The target is a DUF5753 domain-containing protein from Streptosporangiaceae: MSERKPSTHVTAAIREGVTRLDIAFYTPYLQVMVLGVDSTRPTLDFYSPEGQVSISTTGAGPVTAEDVTLAREIADAAARYLAECERLHTEQPTHPDQADESAA

The starting binder is a nanobody of 119 residues: QVQLVESGGGLVQAGGSLRLSCAASGSISNILAMGWYRQAPGKQRELVAAITLFGGIRYADSVKGRFTISRDNAKNTVYLQMNSLKPGDTAVYYCNLIQKRTSTQLDYWGQGTQVTVSS

The two are predicted to dock like this:
């Protein structure tokens, strides 16, 4: 079995005019950017050697209030993701010395 | 500090072609994307074409099939081949470079080059 490598999983379930698409990135090489800053419509882009996803919320055309609402939801979720990652990383056990004497 | 120098703009009749070039120089490191935007009088600047680090390409719907973006990584230069030009393509065309420094996205813009398409 090979060492853990970056991966991207795509699953499509297709039936009678309905498509469900699931995408998962498992890669430290994922790049994140905002394309189109200072233009008519920005996009939030995630890309790696395996693929690229662009999020333009409601779509083409001028930015609307709904775009701002969805963009705020994305920002809040990302901030929560960051905070939880920092919490878990900081809370890794670093005190093994309170073990019983025989375990020391 | 990054400098972007555009060239290749000018006046051309409808149906004609132009090739724009943009050379990047200065403190260049982890380039995330390079691209072309345009701004017509009285309008906001809009994306025309972008090419990302791993070769992903995006075009505005209005230029698909007529414009081609390409990049020479050795020269940190991006090109825009513009064919079948229409009067509606008249605008100032700006080069854009996005790079990452210490996890921060930095956007750089050229001074712009005028493209005028006469009918």
């Amino acid at each position: 079995m090979s060492e853990r490598k970056p991966s991207t999983h795509v699953t499509a379930a297709i039936r009678e005019g309905v498509t469900r698409l699931d995408i998962a990135f498992y890669t430290p090489y994922l790049q994140v950017m905002v394309l189109g800053v200072d233009s008519t419509r920005p996009t939030l882009d995630f890309y790696s050697p395996e693929g690229q996803v662009s999020i333009s919320t409601t779509g083409a055309g001028p930015v609307t209030a709904e775009d701002v609402t969805l963009a705020r939801e994305i920002a809040d979720a990302a901030a929560r993701y960051l905070a939880e990652c920092e919490r878990l990383h900081t809370e890794q056990p670093t005190h093994p010395d309170q073990a019983d004497e025989s375990a020391a | 500090q990054v400098q972007l120098v555009e060239s290749g703009g000018g006046l051309v009749q409808a149906g004609g072609s132009l090739r724009l070039s943009c050379a990047a120089s200065g403190s260049i490191s982890n380039i995330l994307a390079m691209g072309w935007y345009r701004q017509a009088p009285g309008k906001q600047r809009e994306l025309v074409a972008a090419i990302t680090l791993f070769g992903g390409i995006r075009y505005a719907d209005s230029v698909k099939g007529r414009f081609t973006i390409s990049r020479d990584n050795a020269k940190n230069t991006v090109y825009l081949q513009m064919n079948s030009l229409k009067p509606g393509d008249t605008a100032v065309y700006y080069c854009n470079l996005i790079q990452k420094r210490t996890s921060t996205q930095l956007d750089y813009w050229g001074q712009g080059t005028q493209v005028t398409v006469s009918s």

The site lies on the target's strands and adjoining loops, from Y29 to S54. Target M33, L35 and Y47 offer hydrophobic surface, with polar Q31, T43, D45, Q52 and S54 nearby. The nanobody meets this face with its three binding loops, CDR1, CDR2 and CDR3, while its framework holds the target loop from G36 to T40. Residues are numbered sequentially along each chain, without an antibody numbering scheme.

All structures and outcomes here are computed, and none has been checked by experiment. Each design is compared with the template, the best design up to that point, beginning with the starting nanobody.

What does L32→V do in the binder's CDR1? Predicted affinity is about the same, so the template keeps leucine. L32 rests against target Q31 and M33 and makes a backbone hydrogen bond to Y47. The shorter valine gives these up and leans on Y47 instead. Meanwhile binder T52 shifts from target Y47 to M33 and Q52, and binder K100 bonds to the target's V32 backbone, which may offset the losses.

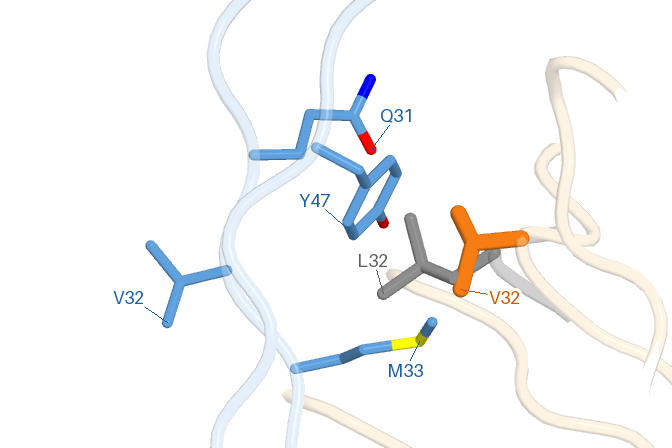
Binder L32→V near target Q31, V32, M33 and Y47, with the old side chain gray, the new one orange and target residues blue. Here and below, any dashes link polar atoms that lie close in one sampled model; the discussion ignores those that don't recur across predictions.

How does the binder fare with F54→W + Q105→V? Predicted affinity is lower, and neither replacement is kept. In CDR2, tryptophan covers target Y47, S48 and P49 just as phenylalanine does. In CDR3, Q105 lies against target M33 and hydrogen bonds to the V34 backbone, whereas valine, short and nonpolar, only grazes target V32. That loss is a plausible cause, though the two replacements are not tested apart.

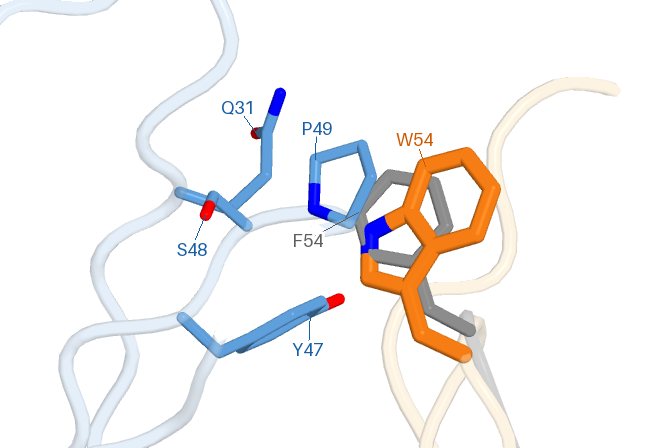
Binder F54→W beside target Q31, Y47, S48 and P49.

What comes of L53→K + G56→F, both in CDR2? This design has higher predicted affinity and becomes the template. Lysine keeps leucine's contact with target Y47, as its long hydrocarbon stem allows. Binder G56 scarcely reaches target Q52, but phenylalanine lies against both G51 and Q52. The added surface may help, although the gain belongs to the pair.

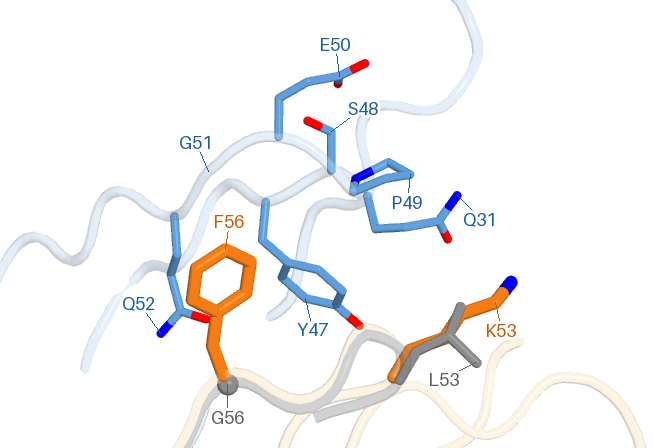
Binder L53→K + G56→F with target Q31 and the stretch from Y47 to Q52.

And K53→S + F56→S + D107→E? Predicted affinity is much lower, and the template stands. In the template, binder K53 touches target Y47, F56 touches G51 and Q52, and D107 in CDR3 touches V37. The new design cannot be placed reliably on the target, so its contacts are unknown. Shortening two CDR2 side chains may remove too much support, but the longer acid at 107 could also contribute.

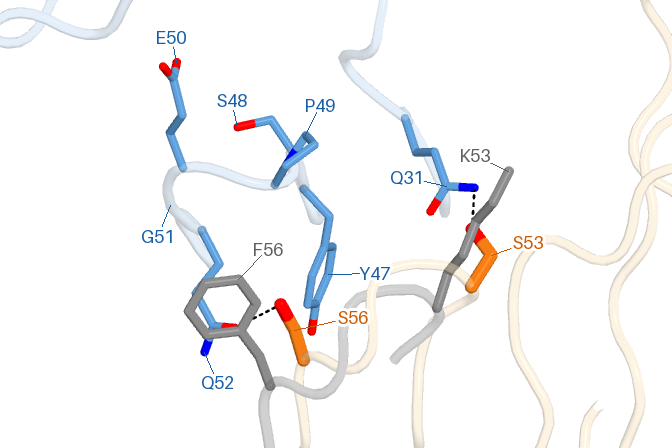
Binder K53→S + F56→S with target Q31 and the stretch from Y47 to Q52.

What happens with T52→F in CDR2? Predicted affinity is higher, and F52 is carried forward. Threonine touches target Y47 and hydrogen bonds to Q52. Phenylalanine cannot make that bond, but its ring spreads across target M33, L35, D45, Y47 and Q52. Covering this largely hydrophobic patch appears to outweigh both the lost bond and the loss of binder D107's contact with target V37. Here the gain can be assigned to a single replacement.

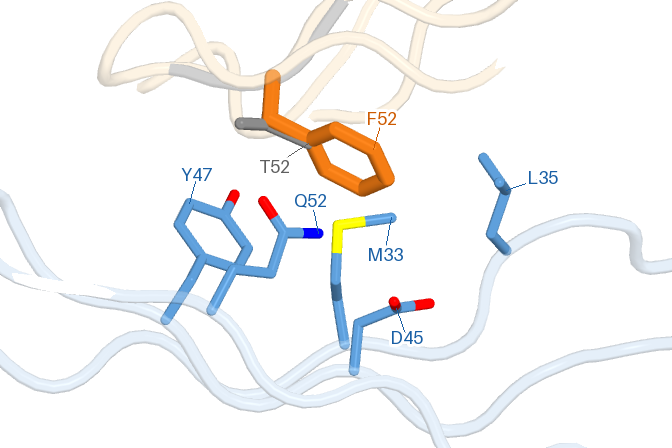
Binder T52→F among target M33, L35, D45, Y47 and Q52.

Where does R58→M + I98→L leave the binder? It ends up with far lower predicted affinity, and both replacements are dropped. R58 in CDR2 forms a salt bridge with target D45 and hydrogen bonds to T43 and S54, while I98 in CDR3 sits against target M33 and L35. The modelled complex is too uncertain to show new contacts. Methionine lacks arginine's charge and hydrogen bond donors, which makes it a likely cause, but leucine's share is unknown.

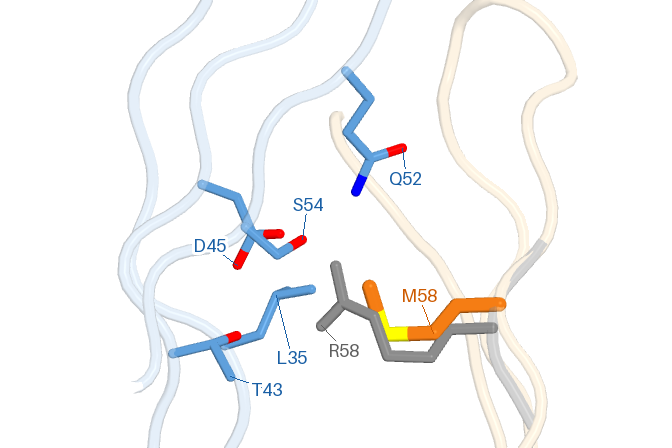
Binder R58→M near target L35, T43, D45, Q52 and S54.

What about R58→Y alone? Predicted affinity is much lower, so arginine stays. Tyrosine makes no lasting contact with the target, and the links to D45, T43 and S54 disappear. A hydroxyl on a rigid ring seems a poor substitute for a flexible, positively charged group that can pair with an acid and bond to its neighbours at once.

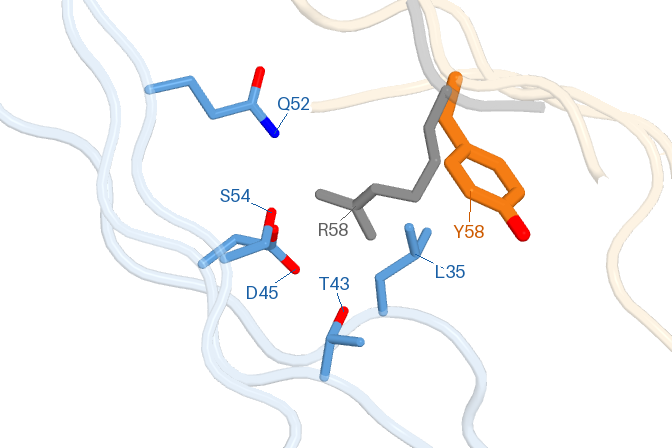
Binder R58→Y near target L35, T43, D45, Q52 and S54.

How does F56→S behave by itself? Predicted affinity hardly changes, and the template retains F56. Serine trades the ring's contact with target G51 and Q52 for a hydrogen bond to Q52, apparently an even exchange. This suggests that serine alone does not explain the drop with K53→S + F56→S + D107→E, although the template has since gained F52.

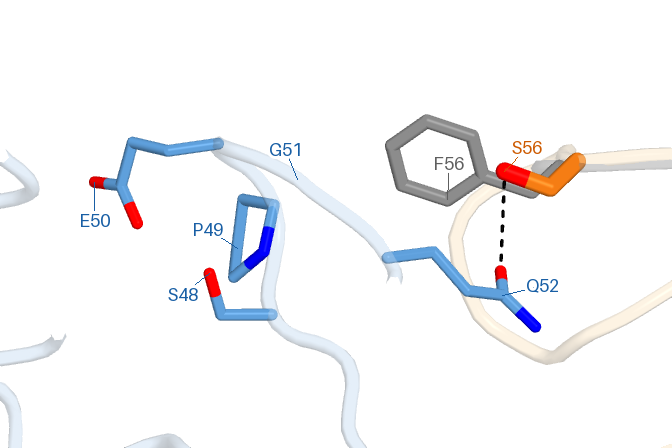
Binder F56→S beside target S48, P49, E50, G51 and Q52.

What is the effect of F54→Y + I98→A + T102→G? The three together give higher predicted affinity and form the new template. Tyrosine keeps phenylalanine's contacts with target Q31, Y47, S48 and P49. In CDR3, alanine gives up isoleucine's hold on target M33 and L35 and merely brushes M33, while position 102 makes no consistent contact before or after. Binder L32 picks up contact with target Q31. These contacts do not clearly explain the gain, and no one replacement can take the credit.

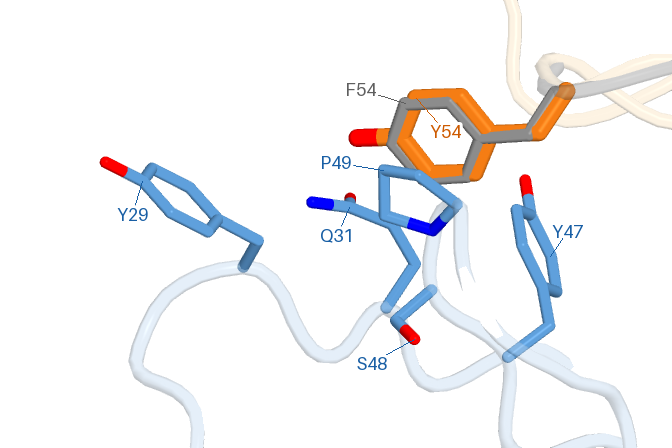
Binder F54→Y with target Y29, Q31, Y47, S48 and P49.

What follows from Y54→R? Predicted affinity is lower, and tyrosine remains. Arginine still lies along target Y47, S48 and P49 but loses Q31. An aromatic ring probably fits the flat surfaces of tyrosine and proline better than a flexible chain does, and this patch offers arginine no acid to pair with.

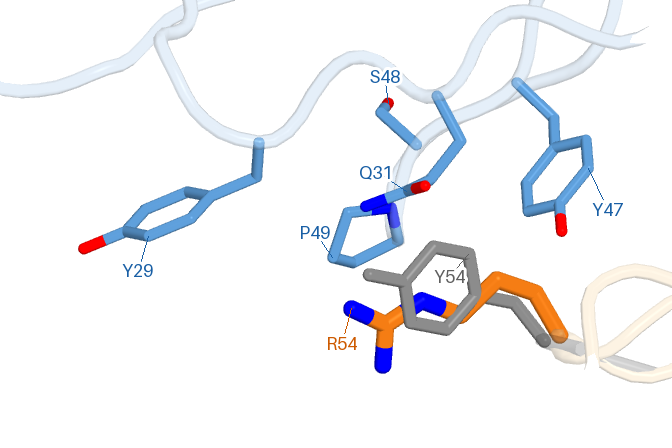
Binder Y54→R with target Y29, Q31, Y47, S48 and P49.

How does A33→K in CDR1 turn out? The result is a far lower predicted affinity, so the template is unchanged. Alanine touches target M33, and lysine reaches both M33 and L35. However, binder L47 and A50 lose target L35, and binder F52 loses D45, with only a new contact between binder F56 and target E50 in return. The long side chain seems to crowd its neighbours, and it brings a charge into hydrophobic surroundings.

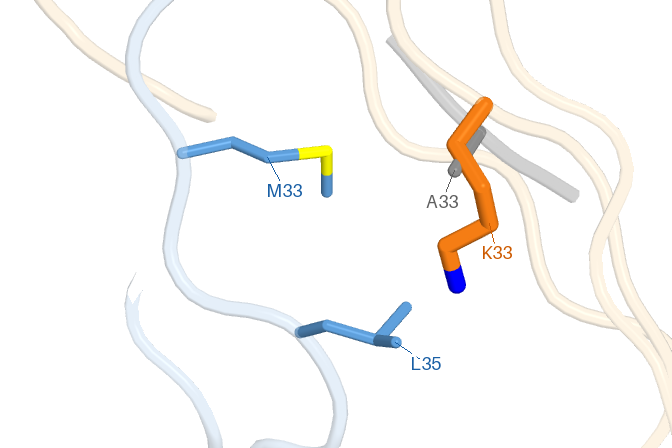
Binder A33→K against target M33 and L35.

What does N30→T + R58→L bring? Predicted affinity is lower, and the pair is set aside. In CDR1, N30 only skims target Q31, and threonine has no stable contact. R58 in this template leans on target L35 as well as bonding to T43, D45 and S54, whereas leucine keeps just a faint touch on L35. Binder Y54 also loses target Q31. The missing arginine is the likelier cause, given the result with R58→Y.

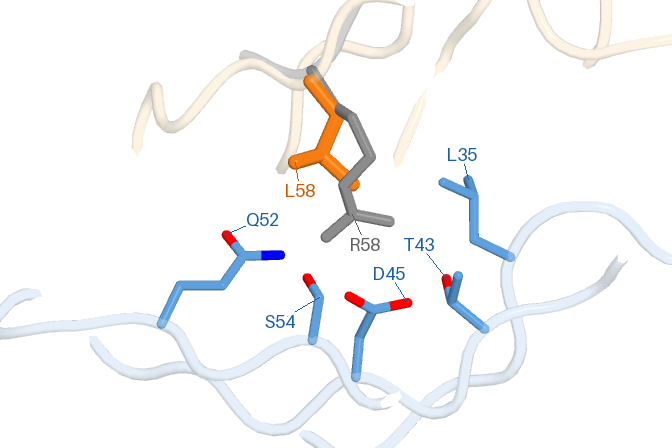
Binder R58→L near target L35, T43, D45, Q52 and S54.

What if the binder carries A50→V + Y54→W in CDR2? Its predicted affinity is lower, and the template stays as it is. Valine touches target L35 as alanine does, but binder L47 in the framework loses that residue. Tryptophan keeps tyrosine's contacts and extends to target Y29, so a wider reach does not guarantee a gain. Valine may crowd the space around L35, or tryptophan may fit less well, and the pair cannot distinguish these explanations.

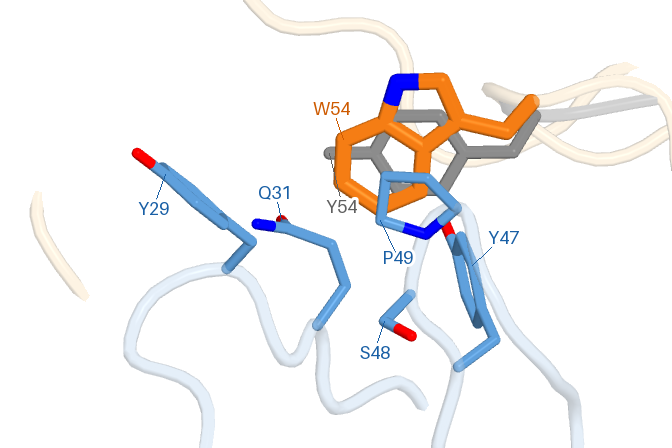
Binder Y54→W with target Y29, Q31, Y47, S48 and P49.

Does F56→Q make a difference? Predicted affinity is essentially level, and F56 stays in the template. Glutamine lets go of target G51, remains against Q52 and hydrogen bonds to the S48 backbone. Binder Y54 and K100 also gain hydrogen bonds to target Q31. As with serine, polar contacts seem able to stand in for the ring at this position.

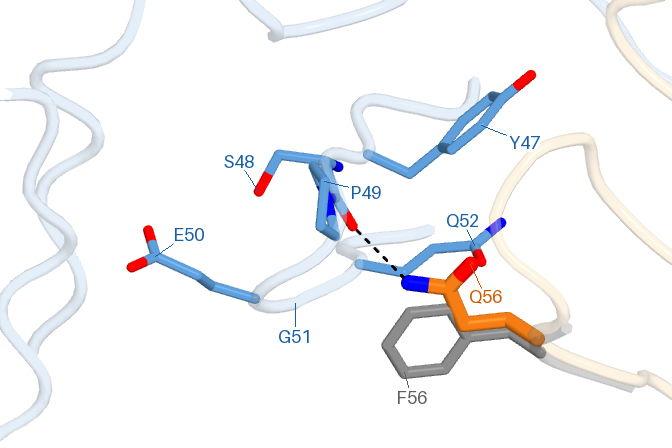
Binder F56→Q beside the target stretch from Y47 to Q52.

What is the result of A33→I + F52→W? Predicted affinity is much lower, and neither is adopted. Isoleucine adds target L35 to alanine's contact with M33, while tryptophan keeps L35, Y47 and Q52 but loses M33 and D45. Binder L47 and A50 come away from target L35, as they do with A33→K. Backbone bonding to target Y47 moves from binder L32 to K53 and Y54. Two enlarged side chains probably overfill the same patch, though their separate effects are unknown.

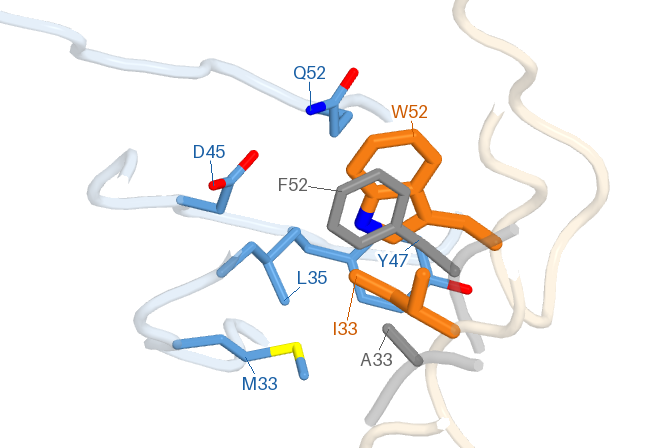
Binder A33→I + F52→W among target M33, L35, D45, Y47 and Q52.

And how does A33→N compare? Predicted affinity is about equal to the template's, which keeps alanine. Asparagine touches target M33 without extending to L35. Binder L47 loses L35 here too, so that loss alone seems to cost little, while binder A50 and F52 keep their contacts. The position appears to accept a modest side chain, even a polar one, that does not intrude on target L35.

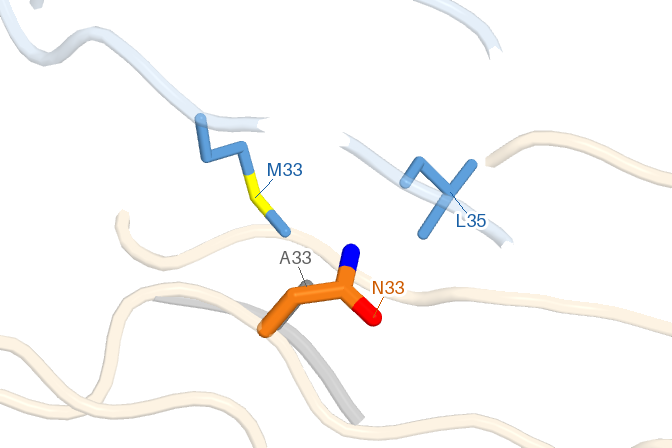
Binder A33→N near target M33 and L35.

The best design overall carries T52→F + L53→K + F54→Y + G56→F + I98→A + T102→G. Its predicted affinity is much higher than the starting nanobody's, and its interface is modelled with confidence.

Its sequence is: QVQLVESGGGLVQAGGSLRLSCAASGSISNILAMGWYRQAPGKQRELVAAIFKYGFIRYADSVKGRFTISRDNAKNTVYLQMNSLKPGDTAVYYCNLAQKRGSTQLDYWGQGTQVTVSS

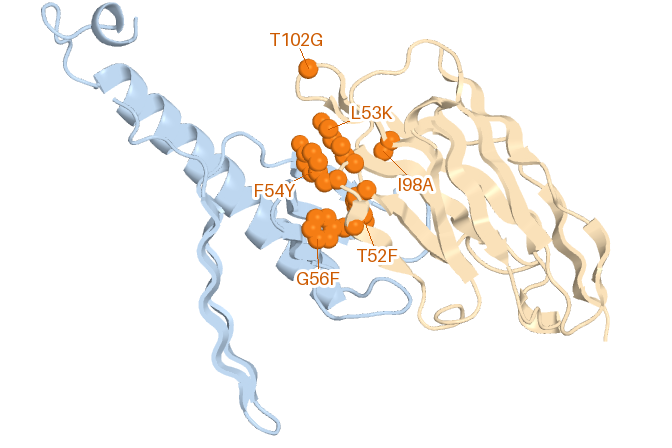
The final complex, with the target pale blue, the binder pale orange and the side chains that differ from the start shown as orange spheres.

For this target, the predictions favor phenylalanine at binder position 52, spanning target M33, L35 and Y47, and arginine at 58, pairing with target D45 and bonding to T43 and S54. They favor tyrosine or phenylalanine at 54, against target Y47, S48 and P49. Compact side chains at 33 and, less certainly, 50 appear to leave the room needed around target M33 and L35. Position 56 accepts phenylalanine, serine or glutamine, and K53, A98 and G102 are supported only in combination with other replacements.

The best design also retains backbone-directed hydrogen bonds from binder L32, Y37, R45 and Q105 to target Y47, G36, T40 and V34, respectively. The predictions argue against removing R58 or placing lysine at 33 or arginine at 54. On the weaker evidence of paired replacements, they also discourage isoleucine at 33, tryptophan at 52 or 54 and valine at 105.